The target is a bacterial Pleckstrin homology domain-containing protein from Actinomycetes.

Target sequence: MADIRLTDGHLEVALTRREKIAGLLGDLRVPVAAIGHVDVVDNAFDAVRGLRAPGLAIPGLTRVGTWRGRGRRTFVVARAGQPALVVDLEGQRYDRLVLSTTDAASLRDRLRAAVR

Starting minibinder: NLYNYLARRVAYIEKNGSGTFNEIFEILEALVEMLENARSEEEKRRLMELGVRAKRLLLKAEARAWGVSDEDARPAIERQARAFVRFADRVAQ

All structures and binding changes here are computed, not measured: they come from a model's assessment of predicted interfaces.

## Step 1: N22D and K55F

Together, N22D and K55F are predicted to be helpful, and both enter the parent sequence. In the binder's helix 3, K55 only grazes the target, whereas F55 rests against target L24. Position 22, in helix 2, makes no lasting contact before or after. A nonpolar ring beside a leucine is a plausible source of the gain, but neither edit is tested alone.

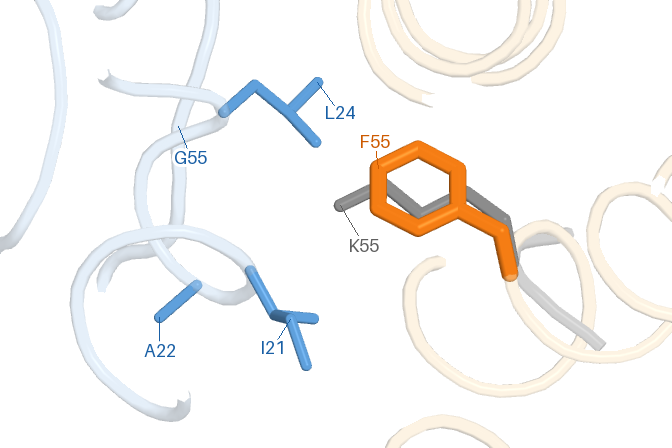
K55F, with the old side chain gray, the new one orange, and target I21, A22, L24 and G55 blue. In every panel, a dashed line is a polar contact in that particular model; the text counts only contacts that most of the models share.

## Step 2: E62D

E62D is expected to reduce affinity sharply. From helix 3, E62 forms a salt bridge with target R52, lies against target L56 and hydrogen-bonds to the backbone of target A57. Aspartate keeps the charge but, one carbon shorter, merely brushes A57; binder A65 and W66 lose contacts too. Reach seems to matter here.

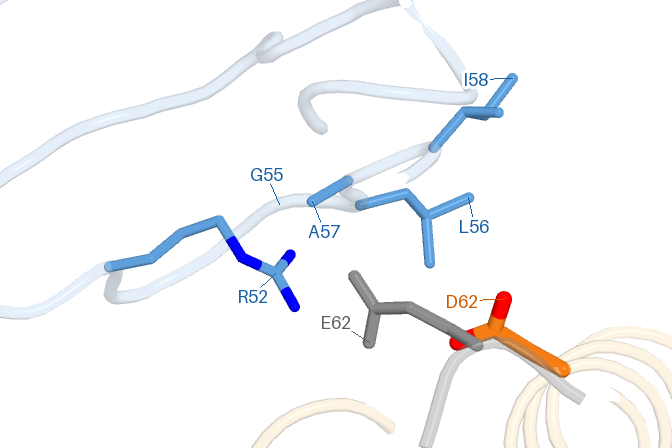
E62D beside target R52, L56 and A57.

## Step 3: W66S

With W66S, the modelled interaction gets much weaker. W66, in helix 3, hydrogen-bonds to the target backbone at A57 and covers target A57 and P59. Serine scarcely reaches P59, which also loses its contact with binder A65. So small a side chain probably cannot replace the indole's broad face and well-placed NH.

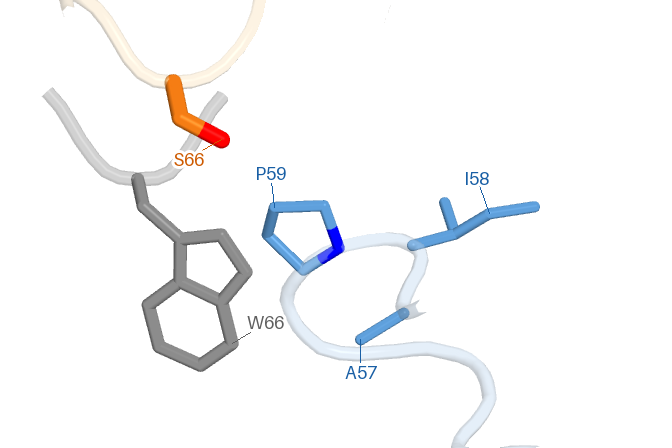
W66S beside target A57, I58 and P59.

## Step 4: F55M and W66I

The pair F55M and W66I underperforms in silico. M55 still meets target L24, and I66 still meets target P59, but the hydrogen bond and packing with target A57 disappear. Binder Q80 also trades its packing on target P54 for L24. Isoleucine's side chain cannot donate a hydrogen bond, which may contribute, although the methionine's share is unknown.

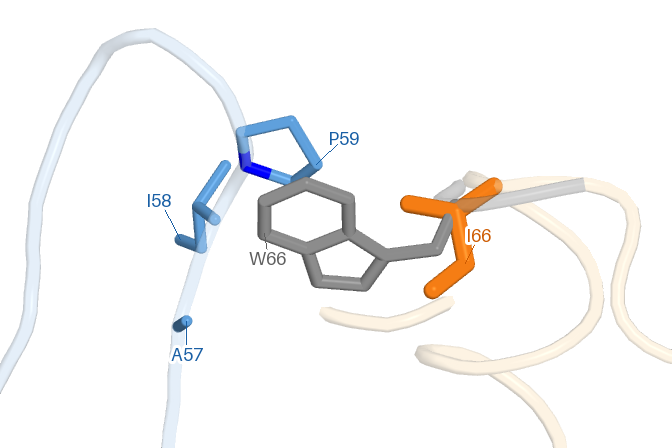
W66I next to target A57, I58 and P59.

## Step 5: F87N

F87N is predicted to be very harmful. From helix 4, F87 nestles against target K20, I21 and L24, while asparagine holds no stable contact. Binder E33 and A83 lose packing as well. A short polar amide looks poorly suited to this largely hydrocarbon patch.

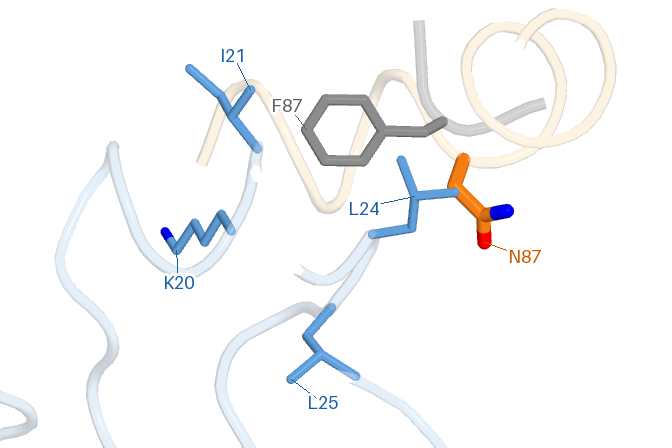
F87N with target K20, I21, L24 and L25.

## Step 6: E14K and W66S

Combining E14K with W66S greatly weakens the modelled interaction. Position 14, in helix 1, has no persistent target contact with either charge. S66 again gives up the hydrogen bond to target A57 and only skims target P59. Given step 3, the serine is enough to account for a large loss.

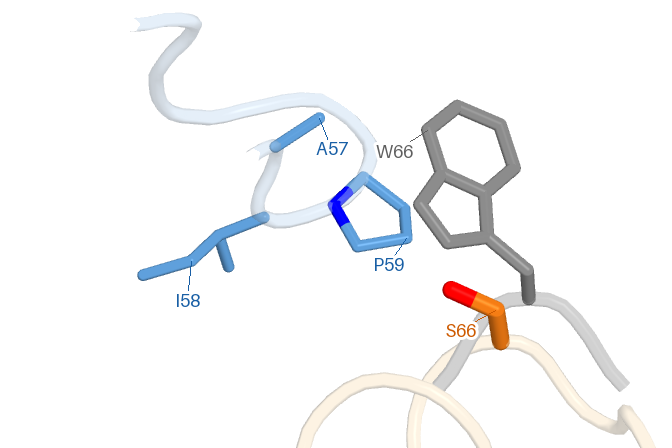
W66S near target A57, I58 and P59.

## Step 7: V32W and E62Y

V32W with E62Y underperforms badly in silico. On helix 2, W32 keeps valine's contact with target I21 and adds target R17. Y62 lies against target L56 and A57, but lacks glutamate's salt bridge and backbone hydrogen bond. Those missing bonds are a likely cause, though the bulk of W32 could also hurt.

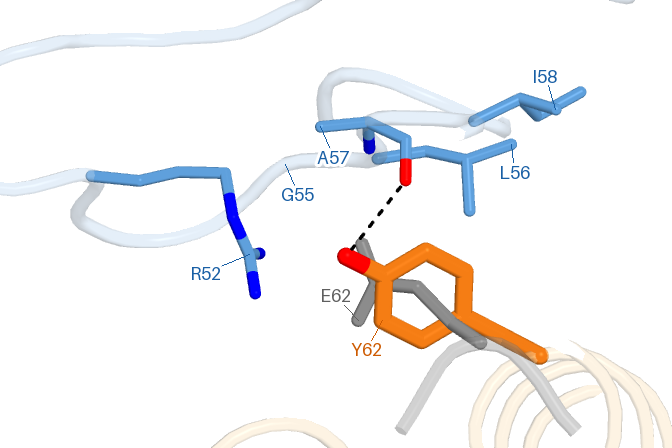
E62Y beside target R52, L56 and A57.

## Step 8: E29W

A steep drop in affinity is expected from E29W. In the parent sequence, E29 of helix 2 leans on target R18 and I21 and pairs with the arginine's charge. Tryptophan cannot make that salt bridge and may crowd the site, but the variant has no reliable modelled placement from which to read new contacts.

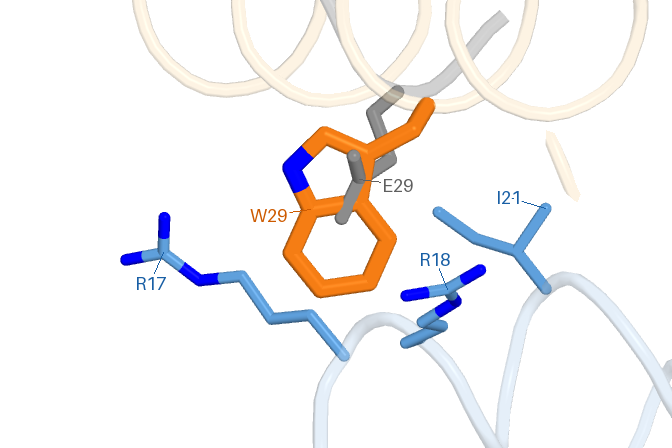
E29W with target R17, R18 and I21.

## Step 9: E62L

E62L makes the modelled interaction far weaker. Leucine preserves packing against target L56, but loses the salt bridge to target R52 and the hydrogen bond to target A57. Binder W66 loses its own bond to A57 too. A new hydrogen bond from binder R90 to the backbone of target L24 apparently cannot compensate.

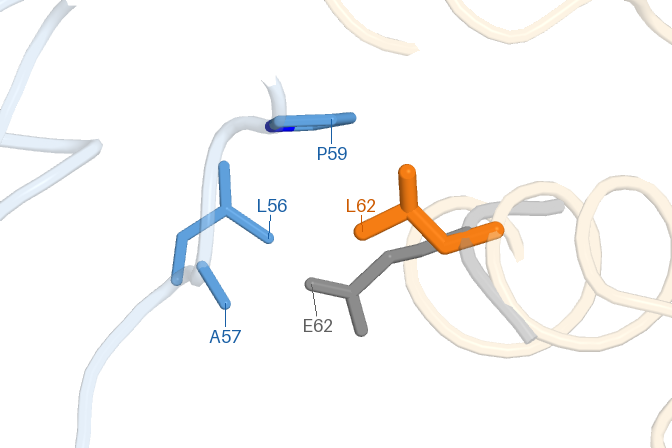
E62L near target L56, A57 and P59, with the old binder laid onto the new pose.

## Step 10: F55L and E62L

F55L plus E62L is predicted to be strongly harmful. The edits remove both the ring beside target L24 and the carboxylate that binds target R52 and A57. How this variant sits is uncertain, and since E62L already fares so poorly alone, we learn little about L55.

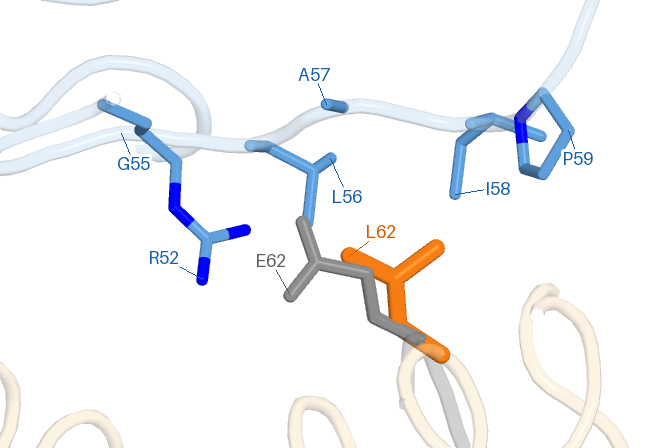
E62L near target R52, L56 and A57, with the variant laid onto the earlier design's pose.

## Step 11: F25R

F25R is expected to reduce affinity substantially. F25, in helix 2, contacts R18, I21 and A22 on the target helix. The variant cannot be positioned with confidence, but a positive charge so near target R18 would plausibly be repelled.

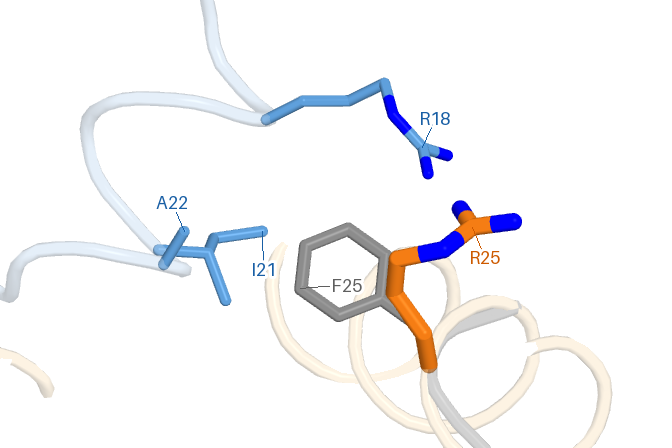
F25R near target R18, I21 and A22, overlaid on the earlier design's pose.

## Step 12: F21P and Q80F

In silico, F21P with Q80F underperforms by a wide margin. Proline loses F21's packing against target L56 and I58 and may distort helix 2. In helix 4, F80 touches target R52 and P54 but lacks glutamine's hydrogen bond to the backbone of target G55. Binder E62 also loses its contacts, and either edit could be responsible.

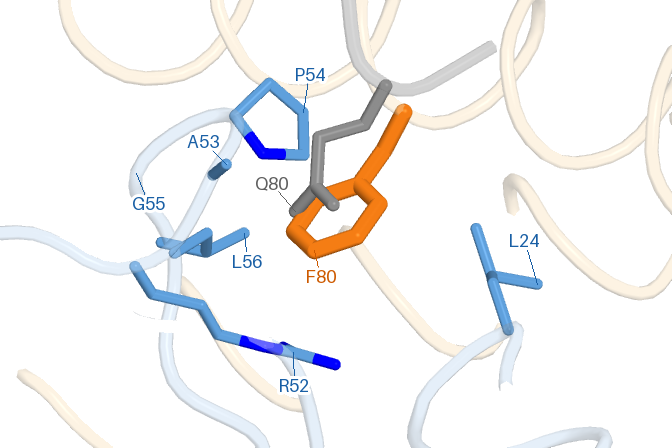
Q80F beside target R52, P54 and G55.

## Step 13: E62M

The prediction for E62M is severely harmful. Methionine reaches target L56, yet the salt bridge to target R52 goes, along with the hydrogen bonds from binder positions 62 and 66 to target A57. Taken with the other replacements, this suggests that the site needs glutamate's length and carboxylate together.

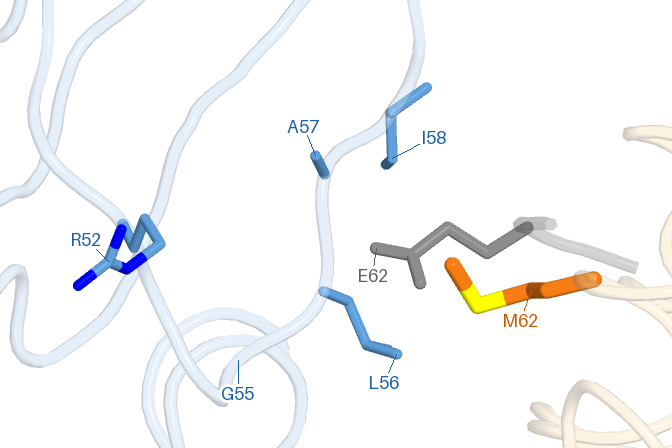
E62M beside target R52, L56 and A57.

## Step 14: L59V

After L59V, the modelled interaction is much weaker. Neither residue at this helix 3 position touches the target consistently, so the contacts do not explain the result. Valine is shorter and less comfortable in a helix, and might disturb the binder's own packing.

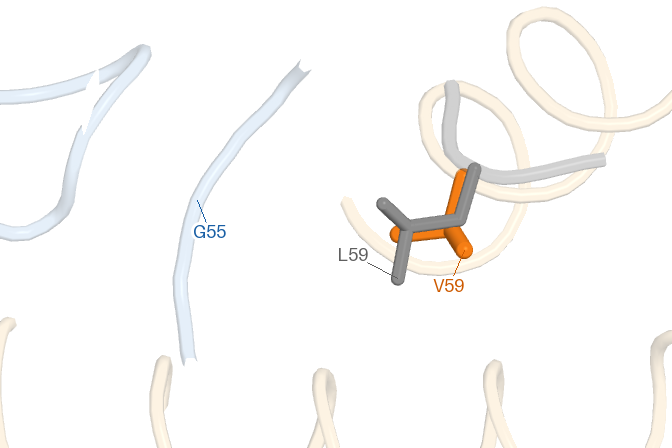
L59V shown with target G55.

## Step 15: F21Y and F87E

F21Y and F87E together are expected to reduce affinity greatly. One adds a hydroxyl to the ring that meets target L56 and I58; the other puts a charge where a ring covers target K20, I21 and L24. Burying polar groups may be costly, but no dependable pose emerges, and the two effects cannot be separated.

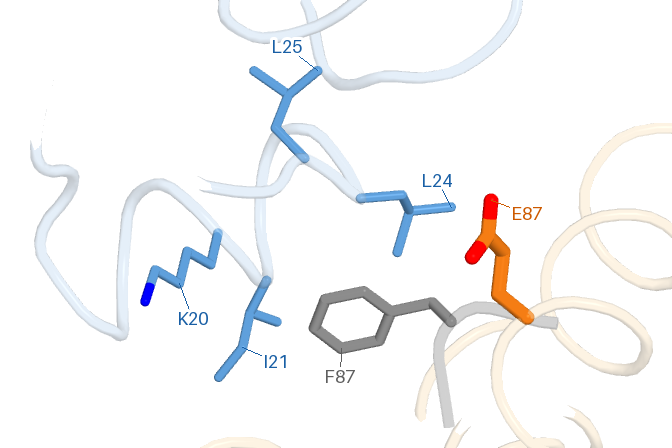
F87E near target K20, I21 and L24, overlaid on the earlier design's pose.

## Step 16: F25L

F25L outperforms the parent sequence in silico and is carried forward. Leucine keeps the packing against target R18 while giving up target I21 and A22, so the contacts alone do not explain the gain. Perhaps a smaller nonpolar side chain lets the facing helices settle together more easily.

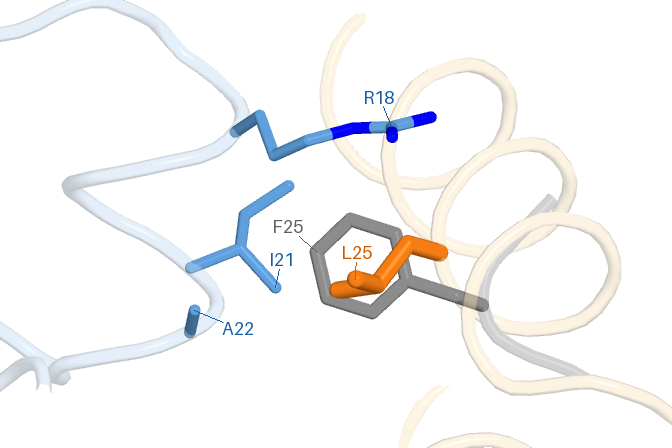
F25L beside target R18, I21 and A22.

## Step 17: F87I

F87I is predicted to be highly harmful. It removes the ring lying across target K20, I21 and L24, and leaves the binder's placement unresolved. Since isoleucine and asparagine both fare badly, the patch seems to want a broad aromatic face, with hydrophobicity alone insufficient.

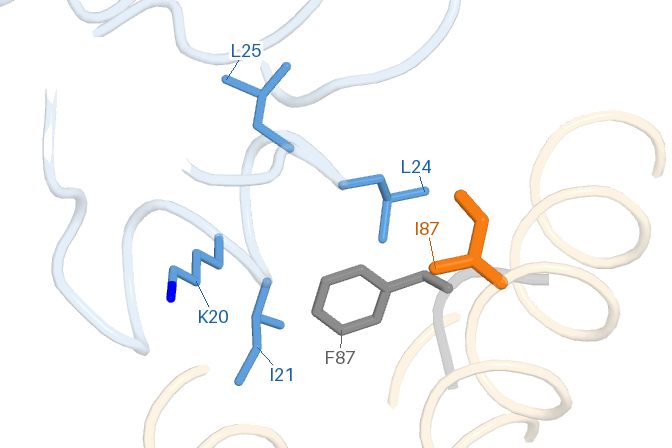
F87I near target K20, I21 and L24, overlaid on the earlier design's pose.

## Step 18: L25Y and L28Q

With L25Y and L28Q, the modelled interaction weakens drastically. These helix 2 leucines rest on target R18 and I21, respectively; their replacements' contacts cannot be trusted. Extra bulk at 25, polarity at 28, or both may spoil the fit.

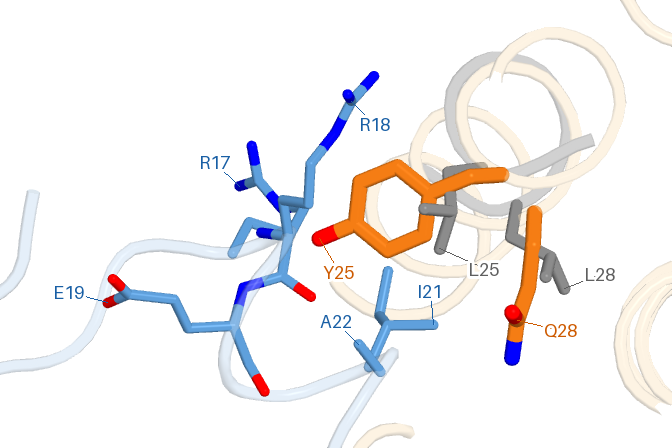
L25Y and L28Q near target R18, I21 and A22, overlaid on the earlier design's pose.

## Step 19: F87Y

F87Y is predicted to be harmless but brings no clear gain, so the parent sequence keeps F87. Tyrosine retains packing against target K20 and L24, though not I21. That tolerance supports the idea that the aromatic ring is what counts.

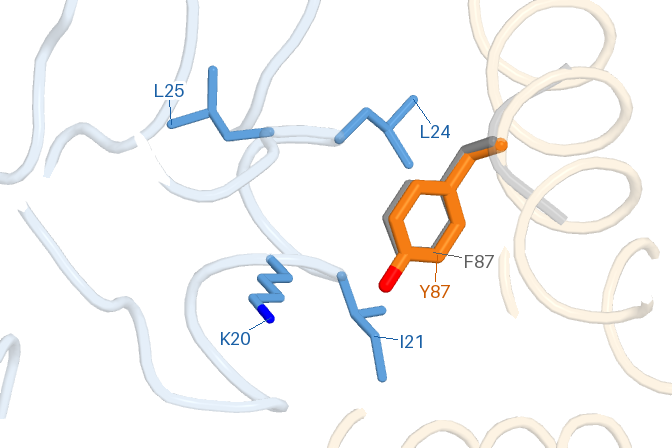
F87Y with target K20, I21, L24 and L25.

## The resulting design

The best design carries N22D, F25L and K55F, and far outperforms the start in silico, with a confidently predicted interface.

Final sequence: NLYNYLARRVAYIEKNGSGTFDEILEILEALVEMLENARSEEEKRRLMELGVRAFRLLLKAEARAWGVSDEDARPAIERQARAFVRFADRVAQ

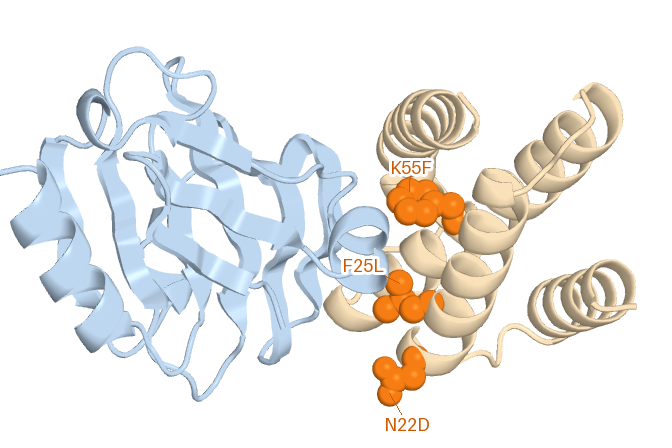
The final complex, with the target pale blue, the binder pale orange, and side chains that differ from the start as orange spheres.

## What this target wants

Along the target's R52 to P59 stretch, the predictions favor precise polar bonds surrounded by packing. Binder position 62 wants glutamate, which reaches both target R52 and the A57 backbone. Position 66 wants tryptophan, which bonds to the same backbone and covers target P59. Binder F21 and Q80 also engage this stretch, though they are only tested together.

Around target I21 and L24, the predictions favor nonpolar surface: phenylalanine or tyrosine at binder position 87 and, on the weaker evidence of paired edits, phenylalanine at 55 and leucine at 28. Beside target R18, they prefer leucine at 25 and glutamate at 29. In the final model, binder D22 also forms a salt bridge with target R18, and binder E36 with target R17, although neither contribution is isolated.

The predictions argue against shortening or neutralizing binder E62, removing the rings at 66 or 87, and placing arginine at 25 or tryptophan at 29. They also favor keeping binder L59, a reminder that a residue can matter without a steady contact of its own.